Design review of a minibinder against KhpA

Target, the RNA-binding protein KhpA from Candidatus Wolfebacteria: MEAKDQKFLEFLIQSIVDHPDEVKVERKVDEMGVLLTLKVNSTDMAQIIGKGGATAQSIRSLLKIVGIKNNARVNLKIIEPEGSTRGPRPSFNRPTDGM

Starting binder, 94 residues long: QEEKEEKEKKEDLRILVKYIKKLIKILKKRGKEKYAKMLEEVFEILIKIFEEAEEEEGEAGRRRYEQTRQIIKDFLKLAKLLLKKFEKKEEKEQ

Modelled complex:
């Protein structure tokens, strides 16, 4: 399977961070879909997460669209260094209407 | 209030289109044609999702339209960040 999702994520993160040579992305495929695991320099975590996790959410949104293009569910796991804050909640996990 | 939100969403989309076009141009200049194509394809899918939500009638269409609004803001934030990084790098390497 061509790993365009992995390559695009690597490119995206390397373009954002101050230590692009320490960006590592691992890719696993299972019955749930594609799991991309991202590891960056600890000093780059704030840039990847962003205020209120907004940057991380933006990255997840982009990967969702990339996954649609490749007919795959793409999930992102960001490896947290010791002491980092937990990330945002996805806004799309809410149920449909009922209100 | 509804008219104000509509104007903000249309403006955000307009700005996003401008940023995406600039990003694609920069990537092509740098020989990153593969990533330029991927970005273009991702953006086309986003637009299609947005158009489908707009074409959907009634309350369901309105709700889906509002849900895609956040995705547009997410992409806009990311596009601004990338563009700033790319333009800054270009100046230093000249």
């Amino acid at each position: 399977m061509e790993a365009k999702d992995q390559k695009f994520l690597e490119f995206l993160i390397q373009s954002i961070v101050d230590h692009p040579d320490e960006v590592k992305v691992e890719r696993k495929v299972d019955e749930m879909g594609v799991l991309l695991t991202l590891k960056v320099n600890s000093t780059d975590m704030a840039q990847i997460i962003g205020k209120g996790g907004a940057t991380a959410q933006s990255i997840r949104s982009l990967l969702k669209i990339v996954g649609i293009k490749n007919n795959a569910r793409v999930n992102l796991k960001i490896i947290e260094p010791e002491g980092s804050t937990r990330g945002p909640r996805p806004s799309f996990n809410r149920p449909t209407d009922g209100m | 209030q509804e008219e104000k939100e509509e104007k903000e969403k249309k403006e955000d989309l307009r700005i996003l289109v401008k940023y995406i076009k600039k990003l694609i141009k920069i990537l092509k200049k740098r020989g990153k044609e593969k990533y330029a194509k991927m970005l273009e394809e991702v953006f086309e899918i986003l637009i299609k999702i947005f158009e489908e939500a707009e074409e959907e009638e009634g309350e369901a269409g309105r709700r889906r339209y509002e849900q895609t609004r956040q995705i547009i803001k997410d992409f806009l934030k990311l596009a601004k960040l990338l563009l700033k990084k790319f333009e800054k790098k270009e100046e230093k390497e000249q």

All structures and binding outcomes described here were computed, and none was measured in an assay.

The site was a largely helical, hydrophobic face of the target, with F8, F11, L12 and I16 on one side and I59, L62, I65 and V66 on the other. The target's polar S15, S58 and S61 and its lysines K4, K7 and K69 bordered these residues.

The starting binder covered the site mainly with two helices. From helix 2, Y35 and M38 lay around target F8, V42 and I45 met target I65, and E41 formed a salt bridge with target K69. From helix 3, D74 hydrogen-bonded to target S58 and S61, F75 and L78 shared target L62, and L81, L82, K85 and F86 lined the target stretch from F11 to I16. Each mutant was made from the best binder so far, called the incumbent, and compared with it. Replacements always refer to binder residues.

1. Binding-wise, the K77P+F86H mutant was predicted to be essentially unchanged. H86 kept the phenylalanine's contacts with target F11 and S15 and added a hydrogen bond to S15. K77 had only grazed target A54, T55 and S58, and the proline grazed S58 alone, while binder D74 lost its packing against that serine. Proline usually strains a helix, so a gain and a loss may have cancelled. The starting design remained the incumbent.

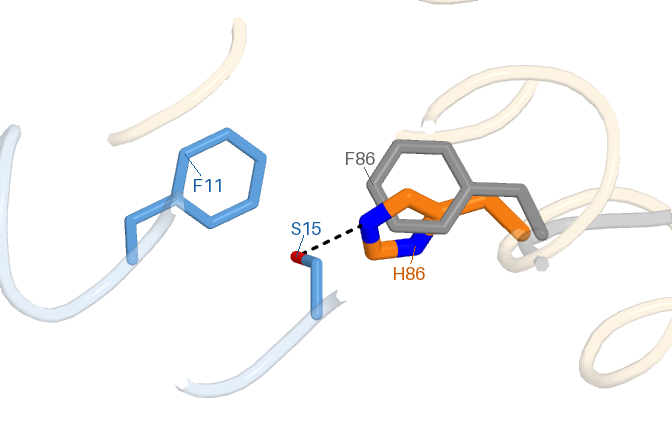
F86H beside target F11 and S15, with the old side chain in gray, the new one in orange and target residues in blue. Only one of the repeated predictions is pictured each time, with dashes for its possible hydrogen bonds; some don't hold up in repeat predictions, and the text doesn't count them.

2. The computed call for F75N+F86S was that binding went down. F75 had rested against target L62 and I65. Asparagine kept only L62 of the two and hydrogen-bonded to target S61, while binder D74 lost its own bond to S61. Serine at 86 gave up the contacts with target F11 and S15. Removing two aromatic rings probably cost hydrophobic coverage, though their shares could not be separated.

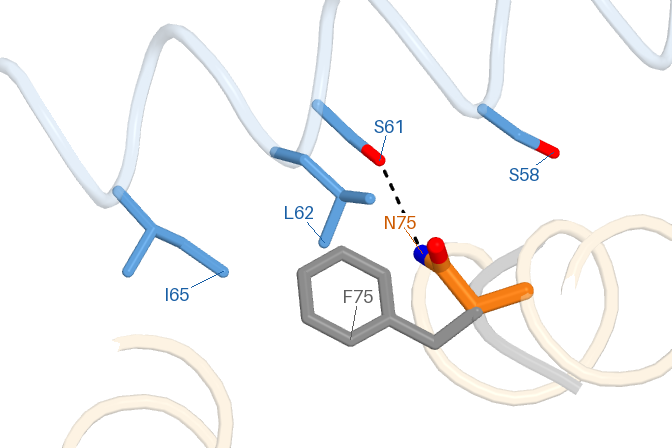
F75N with target S58, S61, L62 and I65.

3. For binding to the target, D74S+K85L was modelled as detrimental. S74 still touched target S58 but made neither of the aspartate's hydrogen bonds, to S58 and S61. L85 likewise stayed against target I16 without the lysine's hydrogen bond to its backbone. Since packing survived at both positions, the missing polar contacts were the likely cause.

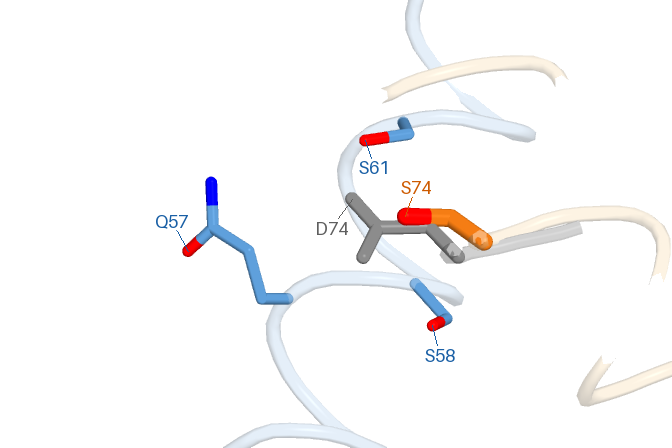
D74S with target Q57, S58 and S61.

4. The model estimated that I45T+R63Q boosted binding, and this mutant became the incumbent. I45 had contacted target I65 and K69, and the smaller, more polar threonine kept both and added target I68. Position 63 had no lasting contact as either arginine or glutamine. The added contact may have helped, as may the removal of a positive charge from a binder facing several lysines, but neither replacement was tested alone.

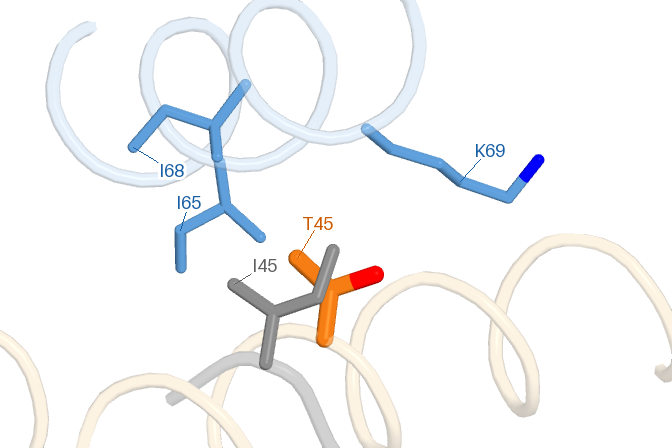
I45T with target I65, I68 and K69.

5. Model output for D74E+L78H showed severely impaired binding. In the incumbent, L78 had sat among target L12, S58, I59 and L62, and D74 had hydrogen-bonded to target S58 and S61. The mutant could not be placed reliably on the target, so its contacts were unknown. Plausibly, the polar histidine suited the hydrophobic pocket poorly, the longer glutamate upset the hydrogen-bond geometry, or both.

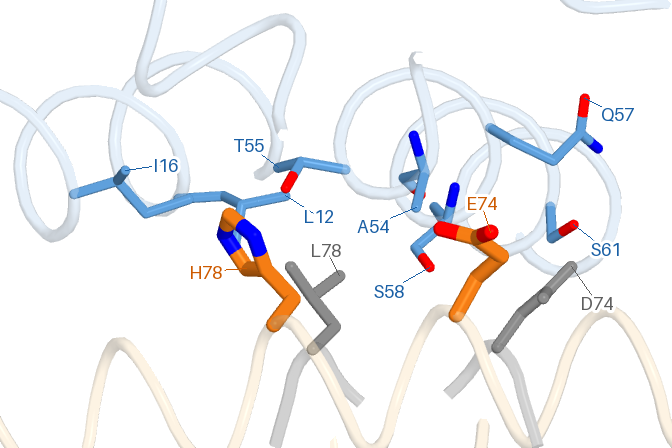
D74E+L78H laid onto the earlier design's pose, with target L12, I16, A54, T55, Q57, S58 and S61.

6. In predicted binding, the L39F mutant was about level with the incumbent. Leucine had only brushed target F8, whereas phenylalanine settled against both F8 and F11. Binder F86 also gained contact with target S15, and binder K34 lost a salt bridge to target E2. The extra aromatic packing brought no net benefit, and the replacement was not kept.

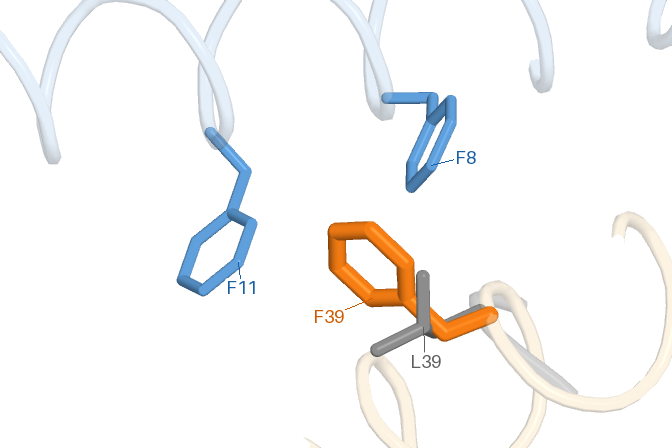
L39F with target F8 and F11.

7. The call for K77M was that modelled binding stayed flat. Methionine lay against target A54, where lysine had merely skimmed A54 and S58, and binder L46 lost contact with target I65. Position 77 appeared to sit at the rim, where a small hydrophobic contact counted for little. The incumbent stood.

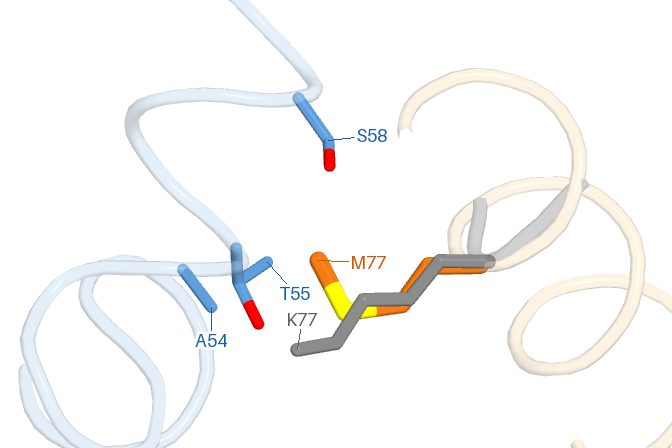
K77M with target A54, T55 and S58.

8. L81V+F86S was predicted to be detrimental to binding. The shorter valine scarcely reached target I16, which L81 had covered, and serine lost the contact that F86 had made with target F11. Both replacements thinned the hydrophobic packing at this end of helix 3. F86S had now appeared in two poorer mutants, which suggested that a ring mattered there, although it had a partner each time.

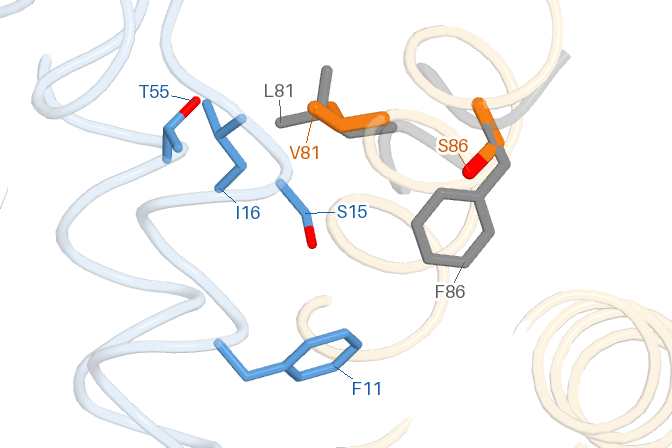
L81V+F86S with target F11, S15, I16 and T55.

9. By the model's estimate, K85M did not appreciably change binding. The lysine had packed against target I16 and hydrogen-bonded to its backbone and to target Q47. Methionine gave up both bonds but lay against target S15 and I16. The bonds therefore seemed replaceable, which pointed to D74S as the likelier problem in mutant 3. K85 stayed in the incumbent.

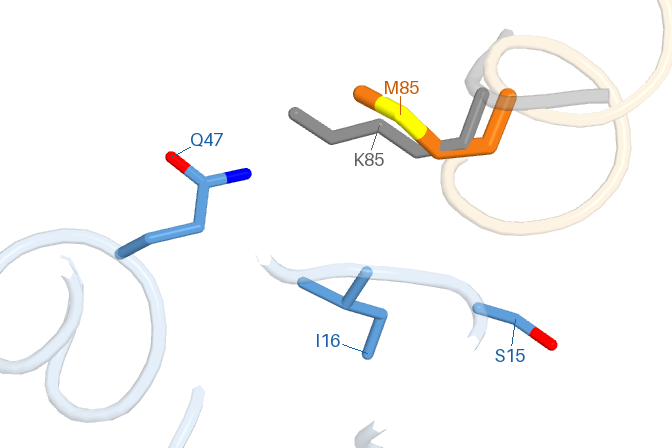
K85M with target S15, I16 and Q47.

10. Model output for L78F+K85M showed roughly unaltered binding. F78 retained the leucine's contacts with target L12, S58, I59 and L62 and extended to I16 and T55, while M85 touched target I16 without the lysine's hydrogen bonds. Binder F75 gained target I65, but binder L82 lost target L12 and the K34 bridge to target E2 disappeared. The pocket apparently accepted a larger hydrophobic residue without rewarding it, and neither replacement was carried forward.

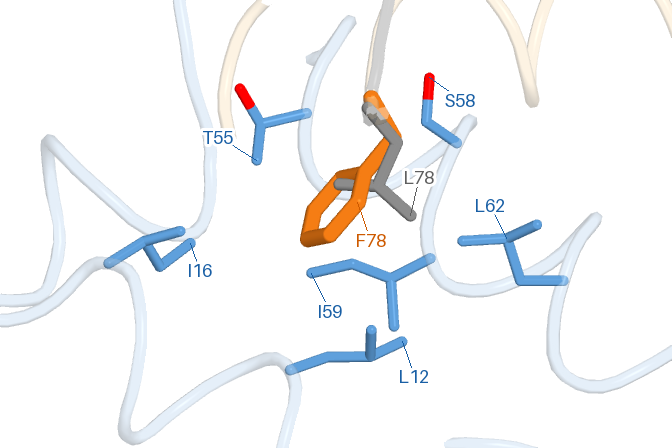
L78F with target L12, I16, T55, S58, I59 and L62.

11. Binding-wise, the E41Q mutant was computed to be about the same. In this incumbent, E41 rested against target K69 without the starting design's salt bridge, and the similarly sized, neutral glutamine did likewise. That may explain why the charge was dispensable here. Binder K34 lost its bridge to target E2 and binder L46 its contact with target I65, with little apparent cost. E41 was retained.

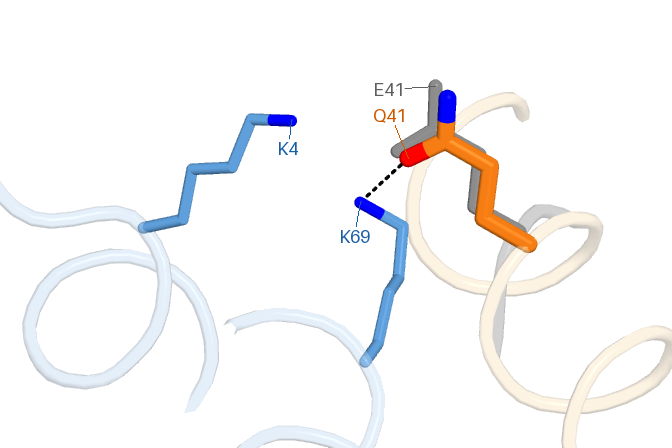
E41Q with target K4 and K69.

12. The computed call for K34I+Q70W was that binding went up, making this the new incumbent. K34 had formed a salt bridge with target E2 but also sat near the like charge of target K7. Isoleucine made no steady contact, and neither did position 70 before or after, although binder F75 gained target I65. Relief of repulsion or a shift in the binder's own packing may have contributed. The contacts did not establish which replacement helped.

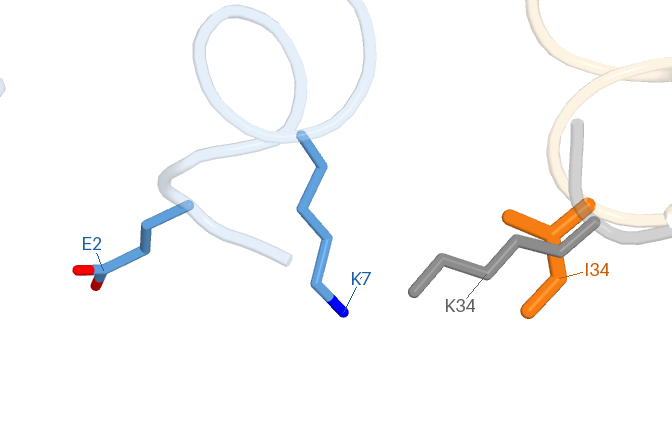
K34I with target E2 and K7.

13. For binding to the target, E41H+L82V was predicted to be strongly detrimental. Histidine stayed against target K69 but lacked the salt bridge that E41 made in this incumbent. Valine touched target S15 instead of the hydrophobic L12 that leucine had reached. Binder L39 and F75 also lost target F8 and I65, respectively, and new contacts, including a bridge from binder K85 to target D18, did not compensate. The earlier tolerance of E41Q cast suspicion on L82V without clearing the histidine.

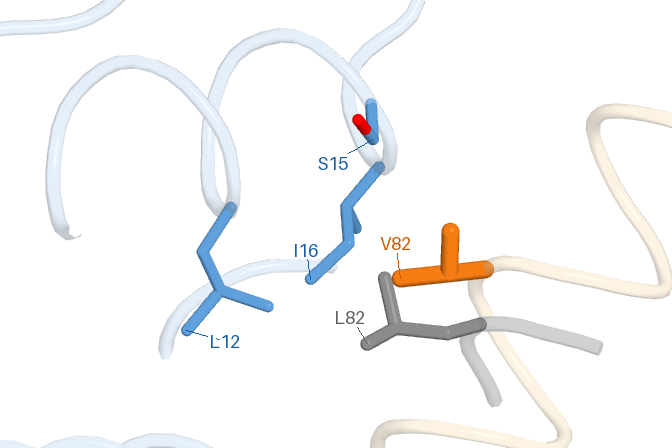
L82V with target L12, S15 and I16.

14. The model estimated that M38E strengthened binding, and it was carried forward. Methionine had lain against target K4 and F8. Glutamate kept the F8 contact and formed a salt bridge with target K69, while binder Y35 gained target F8 and binder V42 gained target V66 and K69. This replacement was made alone, so the gain was its own. It probably worked because glutamate could offer both a short nonpolar stem to the ring and a negative charge to the lysine.

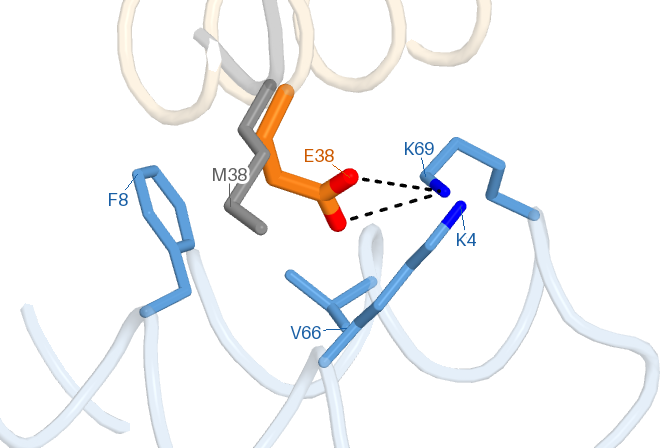
M38E with target K4, F8, V66 and K69.

15. Model output for F43L+Q67K showed impaired binding. Position 43 had no stable target contact in either form, and K67 kept the glutamine's contacts with target T96 and M99 while adding P95. Elsewhere, binder L78 gained target I59, but binder L39 lost target F8 and binder V42 lost target V66 and K69. F43 may have supported helix 2 from within the binder, or the added positive charge may have been unfavorable.

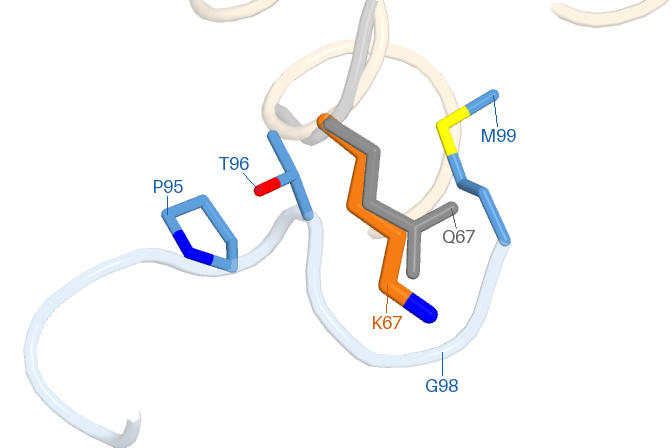
Q67K with target P95, T96, G98 and M99.

16. The K89R mutant was essentially unchanged in predicted binding. Lysine had made no lasting contact, whereas arginine touched target S15 and hydrogen-bonded to the backbone of target Q14, S15 and V17. Bonds at the edge of an interface compete with water, which may be why these added so little. The replacement was not adopted.

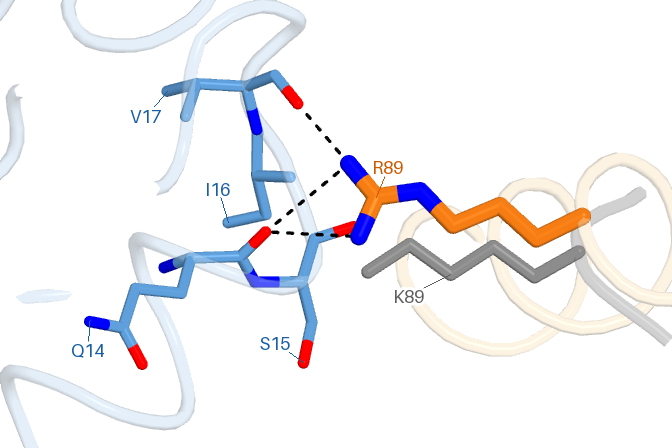
K89R with target Q14, S15, I16 and V17.

17. The call for V42W was that modelled binding fell sharply. Valine had fitted against target I65, V66 and K69, while tryptophan contacted L62 and I65. Binder L39, L46 and L82 lost target F8, I65 and I16, respectively, although binder E38 gained target K4 and binder L78 gained target L12. Changes across both helices suggested that the ring was too large for this space and disturbed the seating of the binder.

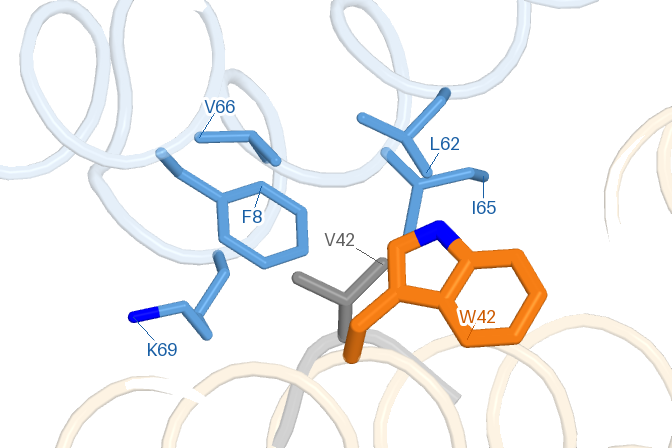
V42W with target F8, L62, I65, V66 and K69.

18. For binding to the target, K48R+K77F was computed to be neutral. Position 48 made no steady contact either way. F77 lay against target A54 and T55, where lysine had only brushed the surface, but binder D74 lost its backbone hydrogen bond with target S58. As with methionine, more packing from position 77 brought no evident advantage, and the incumbent stood.

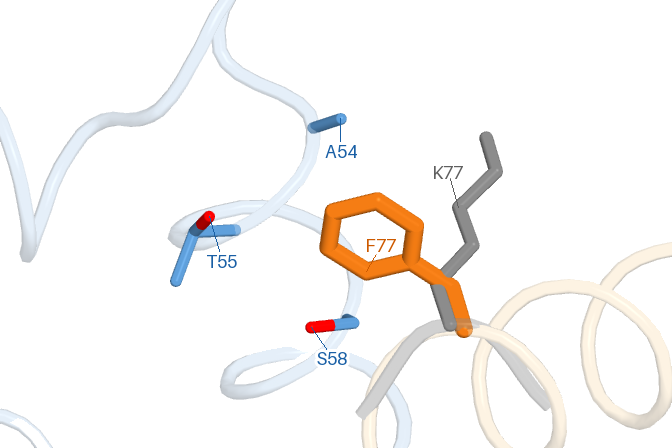
K77F with target A54, T55 and S58.

19. The model estimated that Y35F+Q67K diminished binding. F35 kept the tyrosine's contacts with target F8 and F11, but this time K67 lost those of the glutamine with target T96 and M99. Binder D74 and L82 lost target Q57 and I16, respectively, while binder L78 gained target I59. Q67K was common to two poorer mutants and so was a suspect, but its contacts differed between them, and a role for the tyrosine hydroxyl could not be excluded.

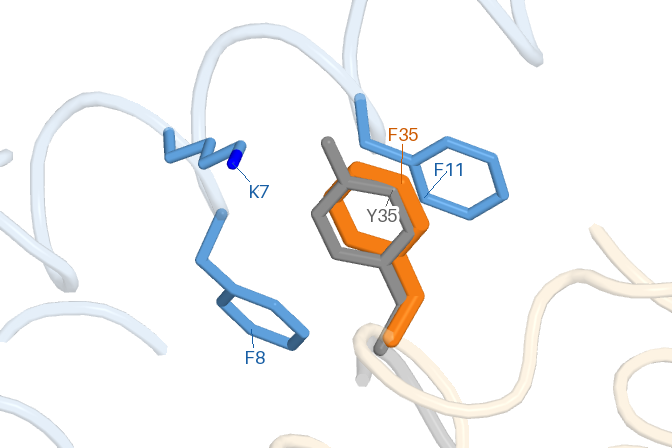
Y35F with target K7, F8 and F11.

The best design overall was mutant 14, which carried K34I+M38E+I45T+R63Q+Q70W. It was predicted to bind far better than the starting design, and its interface was modelled with confidence.

Final sequence: QEEKEEKEKKEDLRILVKYIKKLIKILKKRGKEIYAKELEEVFETLIKIFEEAEEEEGEAGRQRYEQTRWIIKDFLKLAKLLLKKFEKKEEKEQ

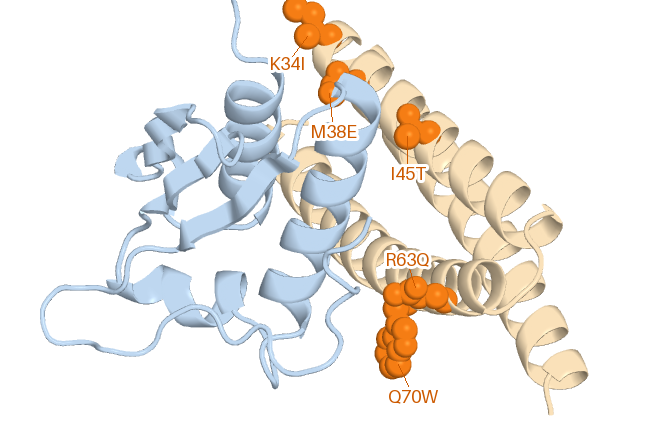
The whole final complex, with the target in pale blue, the binder in pale orange and the side chains that differ from the start as orange spheres.

The predictions favored a binder that covered the target's hydrophobic face with closely fitted side chains. Binder V42, F75 and L78 covered the region of target L62, I65 and V66, binder L81 and L82 covered target I16 and L12, and binder Y35 and L39 lay at the target's F8 and F11 patch. Position 42 called for a compact residue, position 78 accepted leucine or phenylalanine, and position 86 appeared to prefer a ring, either phenylalanine or histidine.

Around that core, the predictions favored glutamate at binder position 38 facing target K69, the only gain traced to a single replacement, and aspartate at 74 facing target S58 and S61. Binder T45 with Q63, and I34 with W70, were favored as pairs. Every accepted step made the binder's net charge more negative, although removing a lysine at 77 or 85 was not enough by itself.

The models argued against bulk at binder position 42 and, on the evidence of paired replacements, against polar residues at 75 or 78, shorter side chains at 81, 82 or 86, replacement of D74, and lysine at 67. Extra contacts from positions 39, 77 and 89 left expected binding about where it was, so preserving the fit of the core and complementing target K69 appeared to matter more than enlarging the interface.